User: The target is a DUF952 domain-containing protein from Algimonas.

Target sequence: MPIDPTPTPSEPAFIYKIFSPADWATFQCDGLTHGSVLDQTDGFIHFSTIGQLQGTLDRHYATAAQIVLAEIDRTALNGSELCWESSRGGALFPHLYGSLPRSALRRHWILRPGSDGRYDVSAIG

Starting nanobody, numbered sequentially along the chain: QVQLQESGGGLVQAGGSLRLSCAASGRTSDLDSVGWFRQAPGKEREFVAAIRWIRNHPNYADSVKGRFTISRDNAKNTVYLQMNSLKPEDTAVYYCAAKNKSNVGGEFDYWGQGTQVTVSS

Structure prediction before any mutation:
Amino acid sequence: MPIDPTPTPSEPAFIYKIFSPADWATFQCDGLTHGSVLDQTDGFIHFSTIGQLQGTLDRHYATAAQIVLAEIDRTALNGSELCWESSRGGALFPHLYGSLPRSALRRHWILRPGSDGRYDVSAIG
Amino acid sequence: QVQLQESGGGLVQAGGSLRLSCAASGRTSDLDSVGWFRQAPGKEREFVAAIRWIRNHPNYADSVKGRFTISRDNAKNTVYLQMNSLKPEDTAVYYCAAKNKSNVGGEFDYWGQGTQVTVSS
């Protein structure tokens, strides 16, 4: 019998998805996304918590000229599809084994890197 | 680090079946996933299938879904690709690839030398 995997109270209400401008446009047009090409290769959509966001940007988006950062209401997602799994540094990252609906989107920002090549996410959260 | 050894490639008629194996050795406890890519002459390498080490969760490219099955044997640190209903378009060098937990969301870290699969009409 399946055990209800109720999220712990300490799980954040908001999680974050980084989109390329092209993937963002497709998401807005379609009303849902199955993630980037890399997400689809992995078989789930990658998200970050607010505390993980800078590390993800620095590691995977250092050469991106522009991104769209999406704040997602975790509680609007199907809880059985959202898994917190070990990844970079042994930390748990939110992974969605399913599609991300537009209705879970709370806010978004169009961001460009600063003069040092890093994205500034200090105003997020 | 991690070494990957493919086997099971060969020549098969269209409609036939073939099973590829990928044996992983070295620091396999750090792996997140192992999978298969393929490259036909003059084409870009493309994703075929992968399976996550910690969840036993398979994922497939649309072009092979329903025909190919990926599975793993943890005792042997081996991943299998069962290829059924093979088509000439499946002809390629098949590469095993593995990804560390540290690189989830990124590209695959380790690659095998490849095994040729040829599907004749």

Model: All structures and outcomes here come from computational prediction, with nothing measured in an assay.

User: Does K99→N in CDR3 make this nanobody a better binder?

Model: No, a worse one, by prediction. K99 forms a salt bridge with target D42, and the candidate has no reliable bound pose. Shorter, neutral asparagine probably cannot replace that charge pairing, so K99 stays.

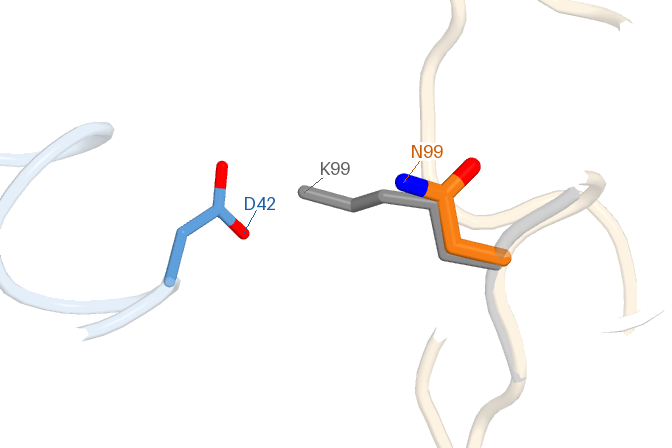
K99→N overlaid on the earlier pose near target D42, with the old side chain gray, the new one orange and target residues blue. Dashes in these pictures mark polar contacts in a single prediction; only those that persist from model to model count as bonds in the text.

User: How would you characterise the impact of R55→Y in CDR2 on the bound state?

Model: It is predicted to be stabilised. R55 lies against target E85 and Y97 and forms a salt bridge with E85. Tyrosine keeps the E85 packing and hydrogen-bonds to the target's S86 backbone. That fit apparently outweighs losing the salt bridge and a backbone hydrogen bond from binder G105 to target H46. This becomes the working design.

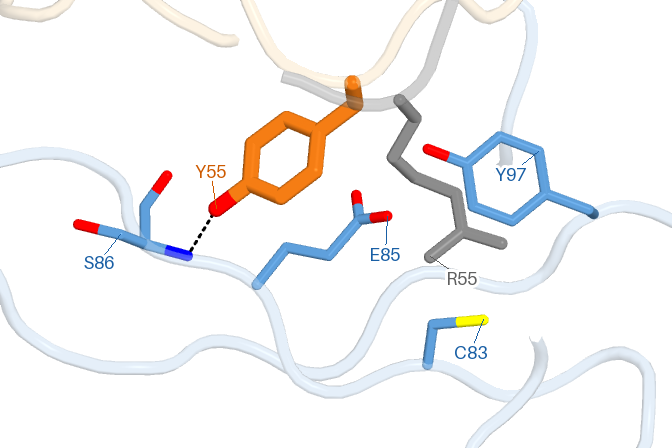
R55→Y beside target E85, S86 and Y97.

User: If Y55→P/G106→N went in, would the complex be more or less stable?

Model: Much less stable, as modelled, with no dependable pose. Proline cannot make Y55's hydrogen bond to target S86, while asparagine adds bulk where CDR3's G106 grazes target L38 and H60. Either could be responsible, and neither is kept.

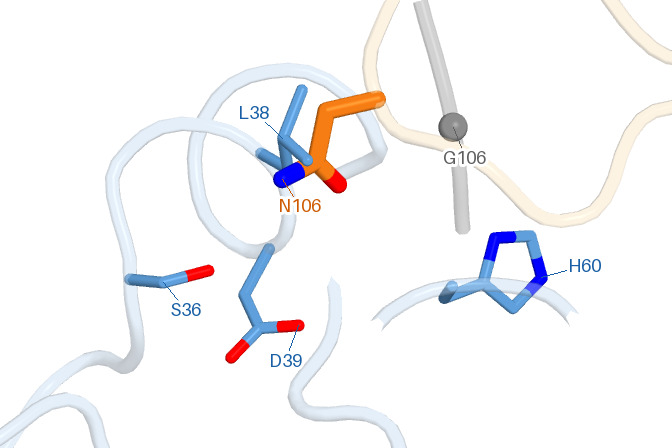
G106→N overlaid on the earlier pose near target L38 and H60.

User: Does V104→E in CDR3 improve binding?

Model: Yes, greatly, in the prediction. Valine rests against target H46 and S87. Glutamate hydrogen-bonds to both and to H95, packs against S87, F93 and H95, and retains the backbone bond to H60. Its carboxylate seems well matched to these polar side chains. Binder K101 also engages target S87, though binder S102 loses its backbone bond to target R59. E104 joins the working design.

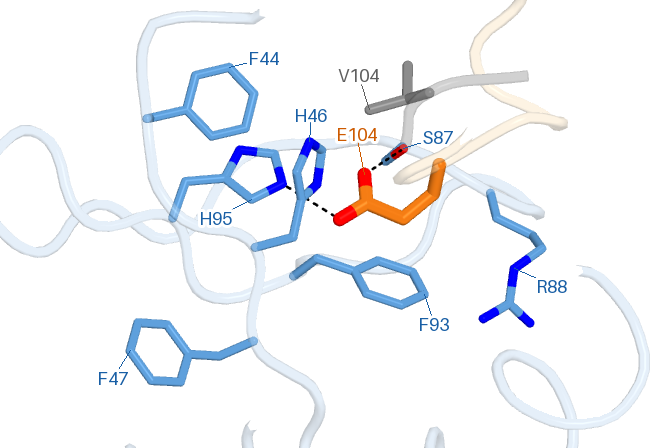
V104→E among target H46, S87, F93 and H95.

User: What does Y55→R do to the bound state now?

Model: It is predicted to destabilise it. Arginine recovers the salt bridge with target E85 and the packing against Y97, but gives up the bond to the S86 backbone. An exposed charge pair may be worth less than tyrosine's fit, so Y55 remains.

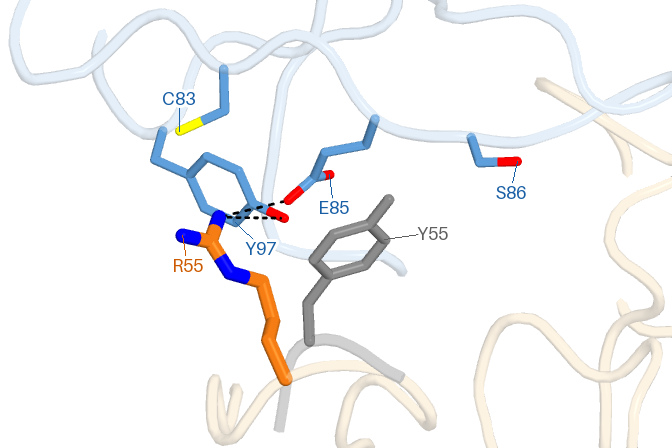
Y55→R beside target E85, S86 and Y97.

User: With N59→L in CDR2, would the complex be more or less stable?

Model: Far less stable, computationally. N59 hydrogen-bonds to the backbone of target Q40 and T41 and sits against G43. Leucine is similar in size but cannot make those bonds, which may explain why no convincing pose emerges. N59 is retained.

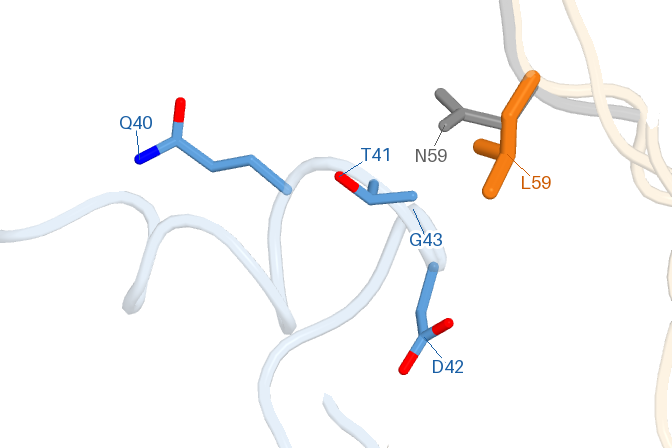
N59→L overlaid on the earlier pose near target Q40, T41 and G43.

User: Does P58→T/E107→P make a better binder?

Model: Yes, it is predicted to. Position 58 in CDR2 has no consistent target contact with either residue. In CDR3, E107 only brushes target L38, whereas proline packs against it, and binder F37 and F108 now meet target T41. Better nonpolar contact is a plausible reason, but neither mutation is isolated. Both enter the working design.

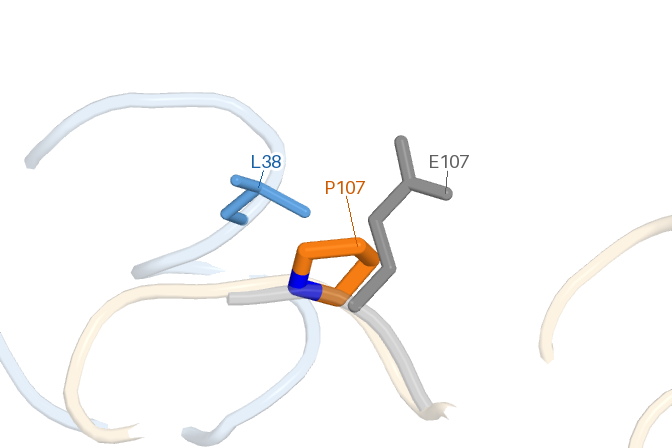
E107→P beside target L38.

User: How does A50→S in CDR2 affect the bound state?

Model: It is essentially unaltered in the model. Alanine hardly reaches target T41, while serine hydrogen-bonds to its backbone. The bond may only repay the cost of taking a hydroxyl out of water. The working design keeps A50.

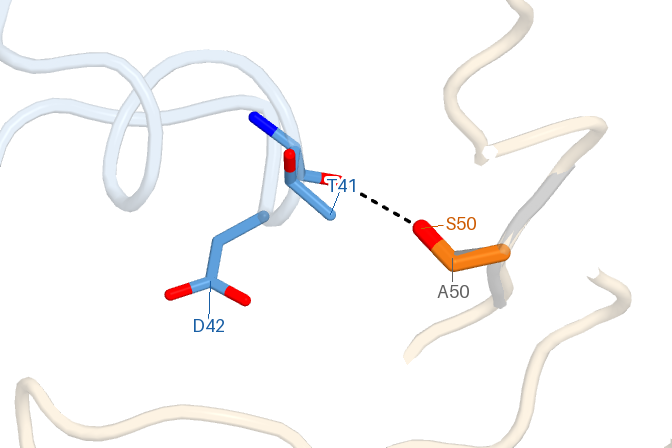
A50→S beside target T41 and D42.

User: Would Y55→R/E104→V leave the complex more or less stable?

Model: The prediction is much less stable. Arginine bonds to target E85 and Y97 but not S86, and valine loses the side-chain hydrogen bonds to target H46, S87 and H95. Binder F108 also leaves target T41. Each mutation undoes an earlier gain, so both probably contribute, and neither is adopted.

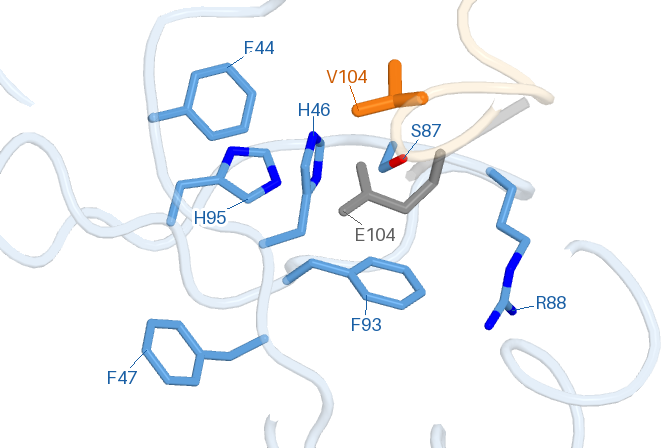
E104→V among target H46, S87, F93 and H95.

User: Is the nanobody a better binder with R52→L in CDR2?

Model: No, it is predicted to be far worse. R52 packs against target F44, forms a salt bridge with E85 and hydrogen-bonds to Y97. Leucine preserves only the F44 contact, and the pose shifts. Arginine's charged tip seems to hold the binder in position, so it stays.

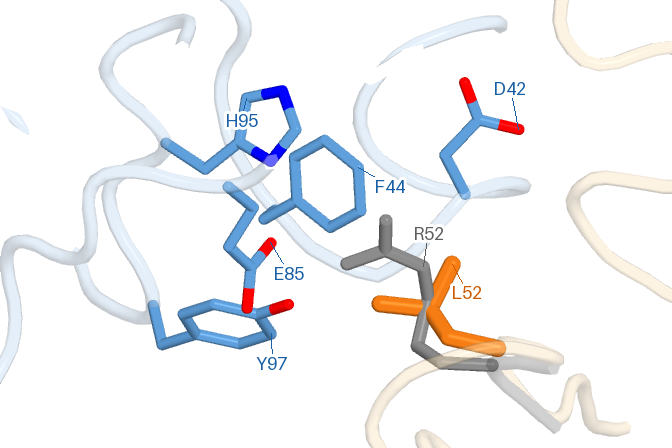
R52→L near target F44, E85 and Y97.

User: How would you describe the effect of F108→I in CDR3 on the bound state?

Model: The model shows it strongly destabilised. F108 lies against target T41, and with isoleucine no trustworthy pose is found. The flat ring may cover T41, or support CDR3, in a way a branched side chain cannot. F108 remains.

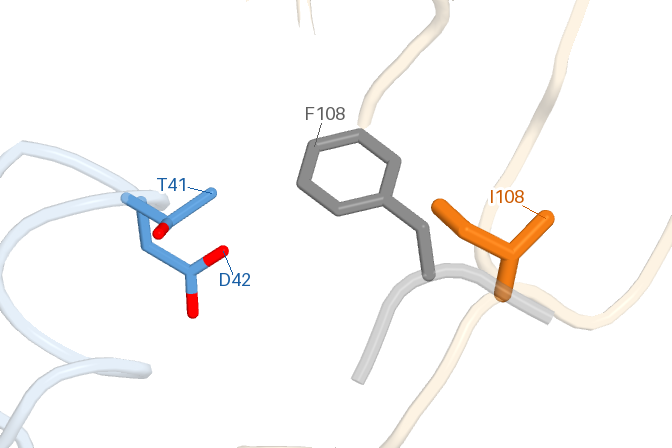
F108→I near target T41 and D42.

User: If S102→E/F108→I went in, would the complex be more or less stable?

Model: Much less stable, by prediction. In CDR3, S102 skims target R59 and R88, whereas glutamate packs against R88 and hydrogen-bonds to the G89 backbone. But I108 has no lasting target contact, and binder P107 loses target L38. F108→I alone is already strongly unfavorable, so glutamate's own effect is unclear. Neither is carried forward.

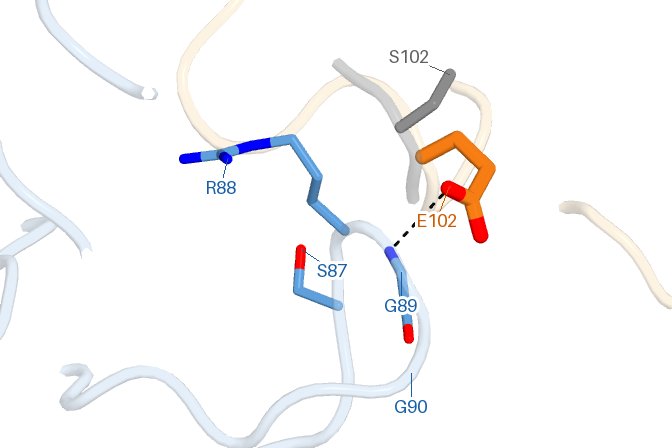
S102→E beside target R88 and G89.

User: Does N59→L/E104→Y give a better binder?

Model: No, a far worse one is predicted, without a credible pose. Leucine cannot bond to the target's Q40 and T41 backbone, and tyrosine puts a bulky ring where glutamate bonds to target H46, S87 and H95. N59→L by itself could explain the result, so this says little about tyrosine. The working design is unchanged.

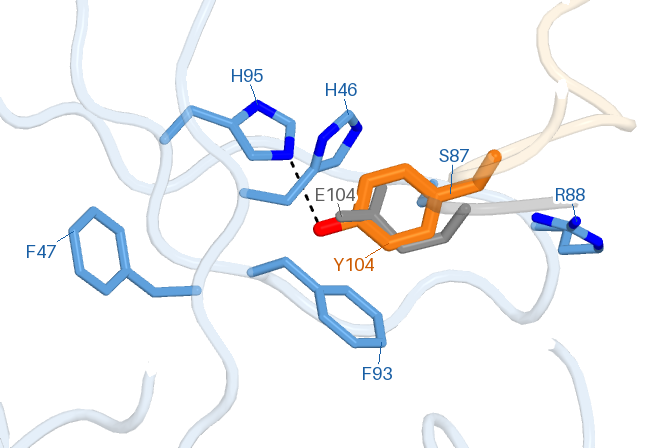
E104→Y overlaid on the earlier pose among target H46, S87, F93 and H95.

User: What is the impact of G105→K in CDR3 on the bound state?

Model: It is destabilised in the prediction. Glycine only lightly touches target L38, H46 and H60. Lysine packs against these, T56 and Y61, and hydrogen-bonds to Y61. However, its positive charge approaches target K17, and binder E104 loses its bond to target H46. Repulsion and disturbed neighbours probably outweigh the added contact, so G105 stays.

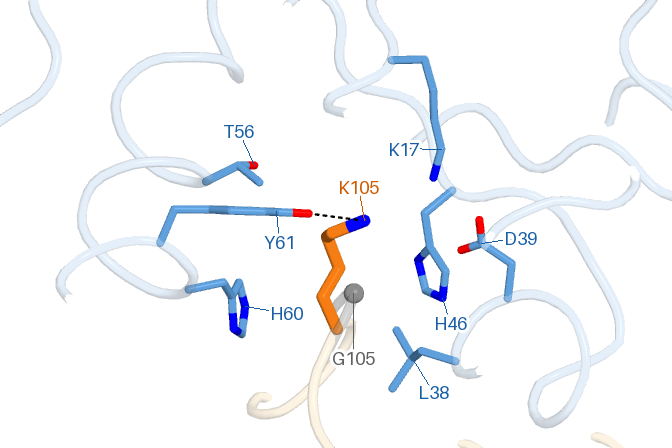
G105→K among target K17, L38, H46, H60 and Y61.

User: Would R52→N/Y55→W make the complex more or less stable?

Model: Far less stable, as computed, and the binder sits differently. N52 contacts target T41 and D42 instead of F44, E85 and Y97, while W55 lies against target D42 and F44 instead of E85 and S86. Losing R52 may again unseat CDR2, though tryptophan's share cannot be separated. Neither is kept.

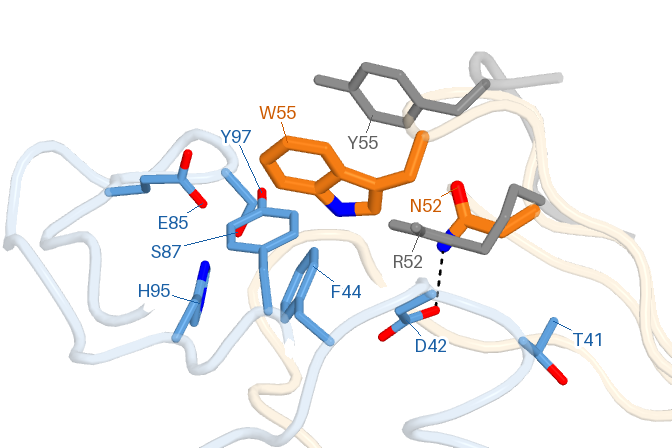
R52→N/Y55→W, with the old binder overlaid on the new pose, near target T41, D42, F44 and E85.

User: Does Y55→R alone make the current working design a better binder?

Model: No, it is predicted to be much worse. Arginine again exchanges the bond to target S86 for a salt bridge with E85 and packing against Y97. These contacts do not explain why the penalty is larger than before T58 and P107 were present. Y55 stays.

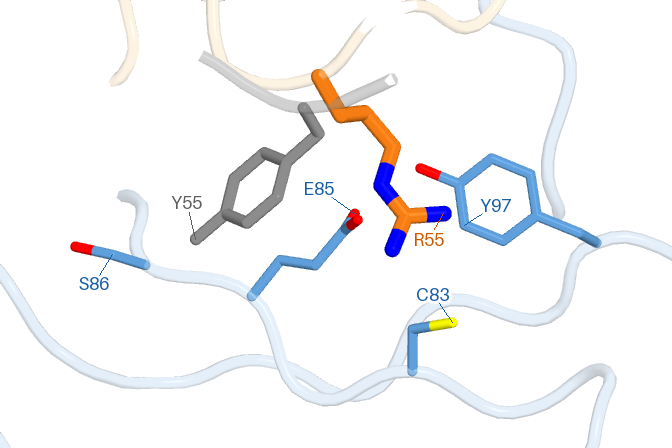
Y55→R near target E85, S86 and Y97.

User: Which design is best overall?

Model: The one carrying R55→Y/P58→T/V104→E/E107→P. It is predicted to bind far better than the start, with a confidently modelled interface.

Final sequence: QVQLQESGGGLVQAGGSLRLSCAASGRTSDLDSVGWFRQAPGKEREFVAAIRWIYNHTNYADSVKGRFTISRDNAKNTVYLQMNSLKPEDTAVYYCAAKNKSNEGGPFDYWGQGTQVTVSS

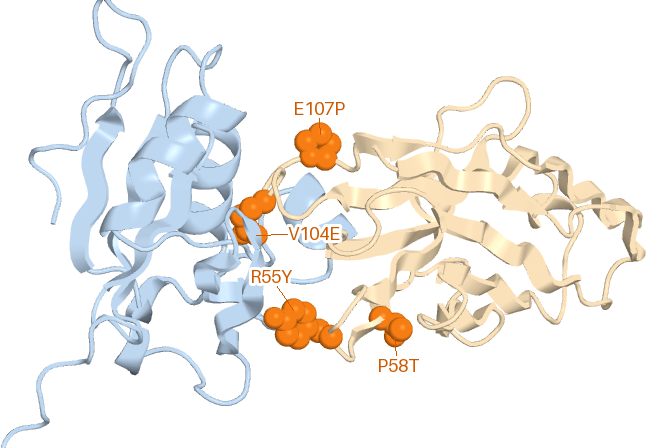
The final complex, with the target pale blue, the binder pale orange and side chains that differ from the start as orange spheres.

User: What does this target want from a binder?

Model: The predictions favor well-placed polar side chains, above all glutamate at binder position 104, reaching target H46, S87 and H95. They also favor arginine at 52 for target E85 and Y97, lysine at 99 for target D42, and asparagine at 59 for the target's Q40 and T41 backbone. At 55 they prefer tyrosine, bonding to the target's S86 backbone, over arginine.

For packing, they favor phenylalanine at 108, which meets target T41 along with framework F37 and F47. Proline at 107 covers target L38, though its benefit is seen only together with T58.

They disfavor leucine at 52 or 59, valine at 104, isoleucine at 108, and lysine in place of the small G105, near target K17. Extra contacts alone, as at 50 and 105, bring no predicted gain.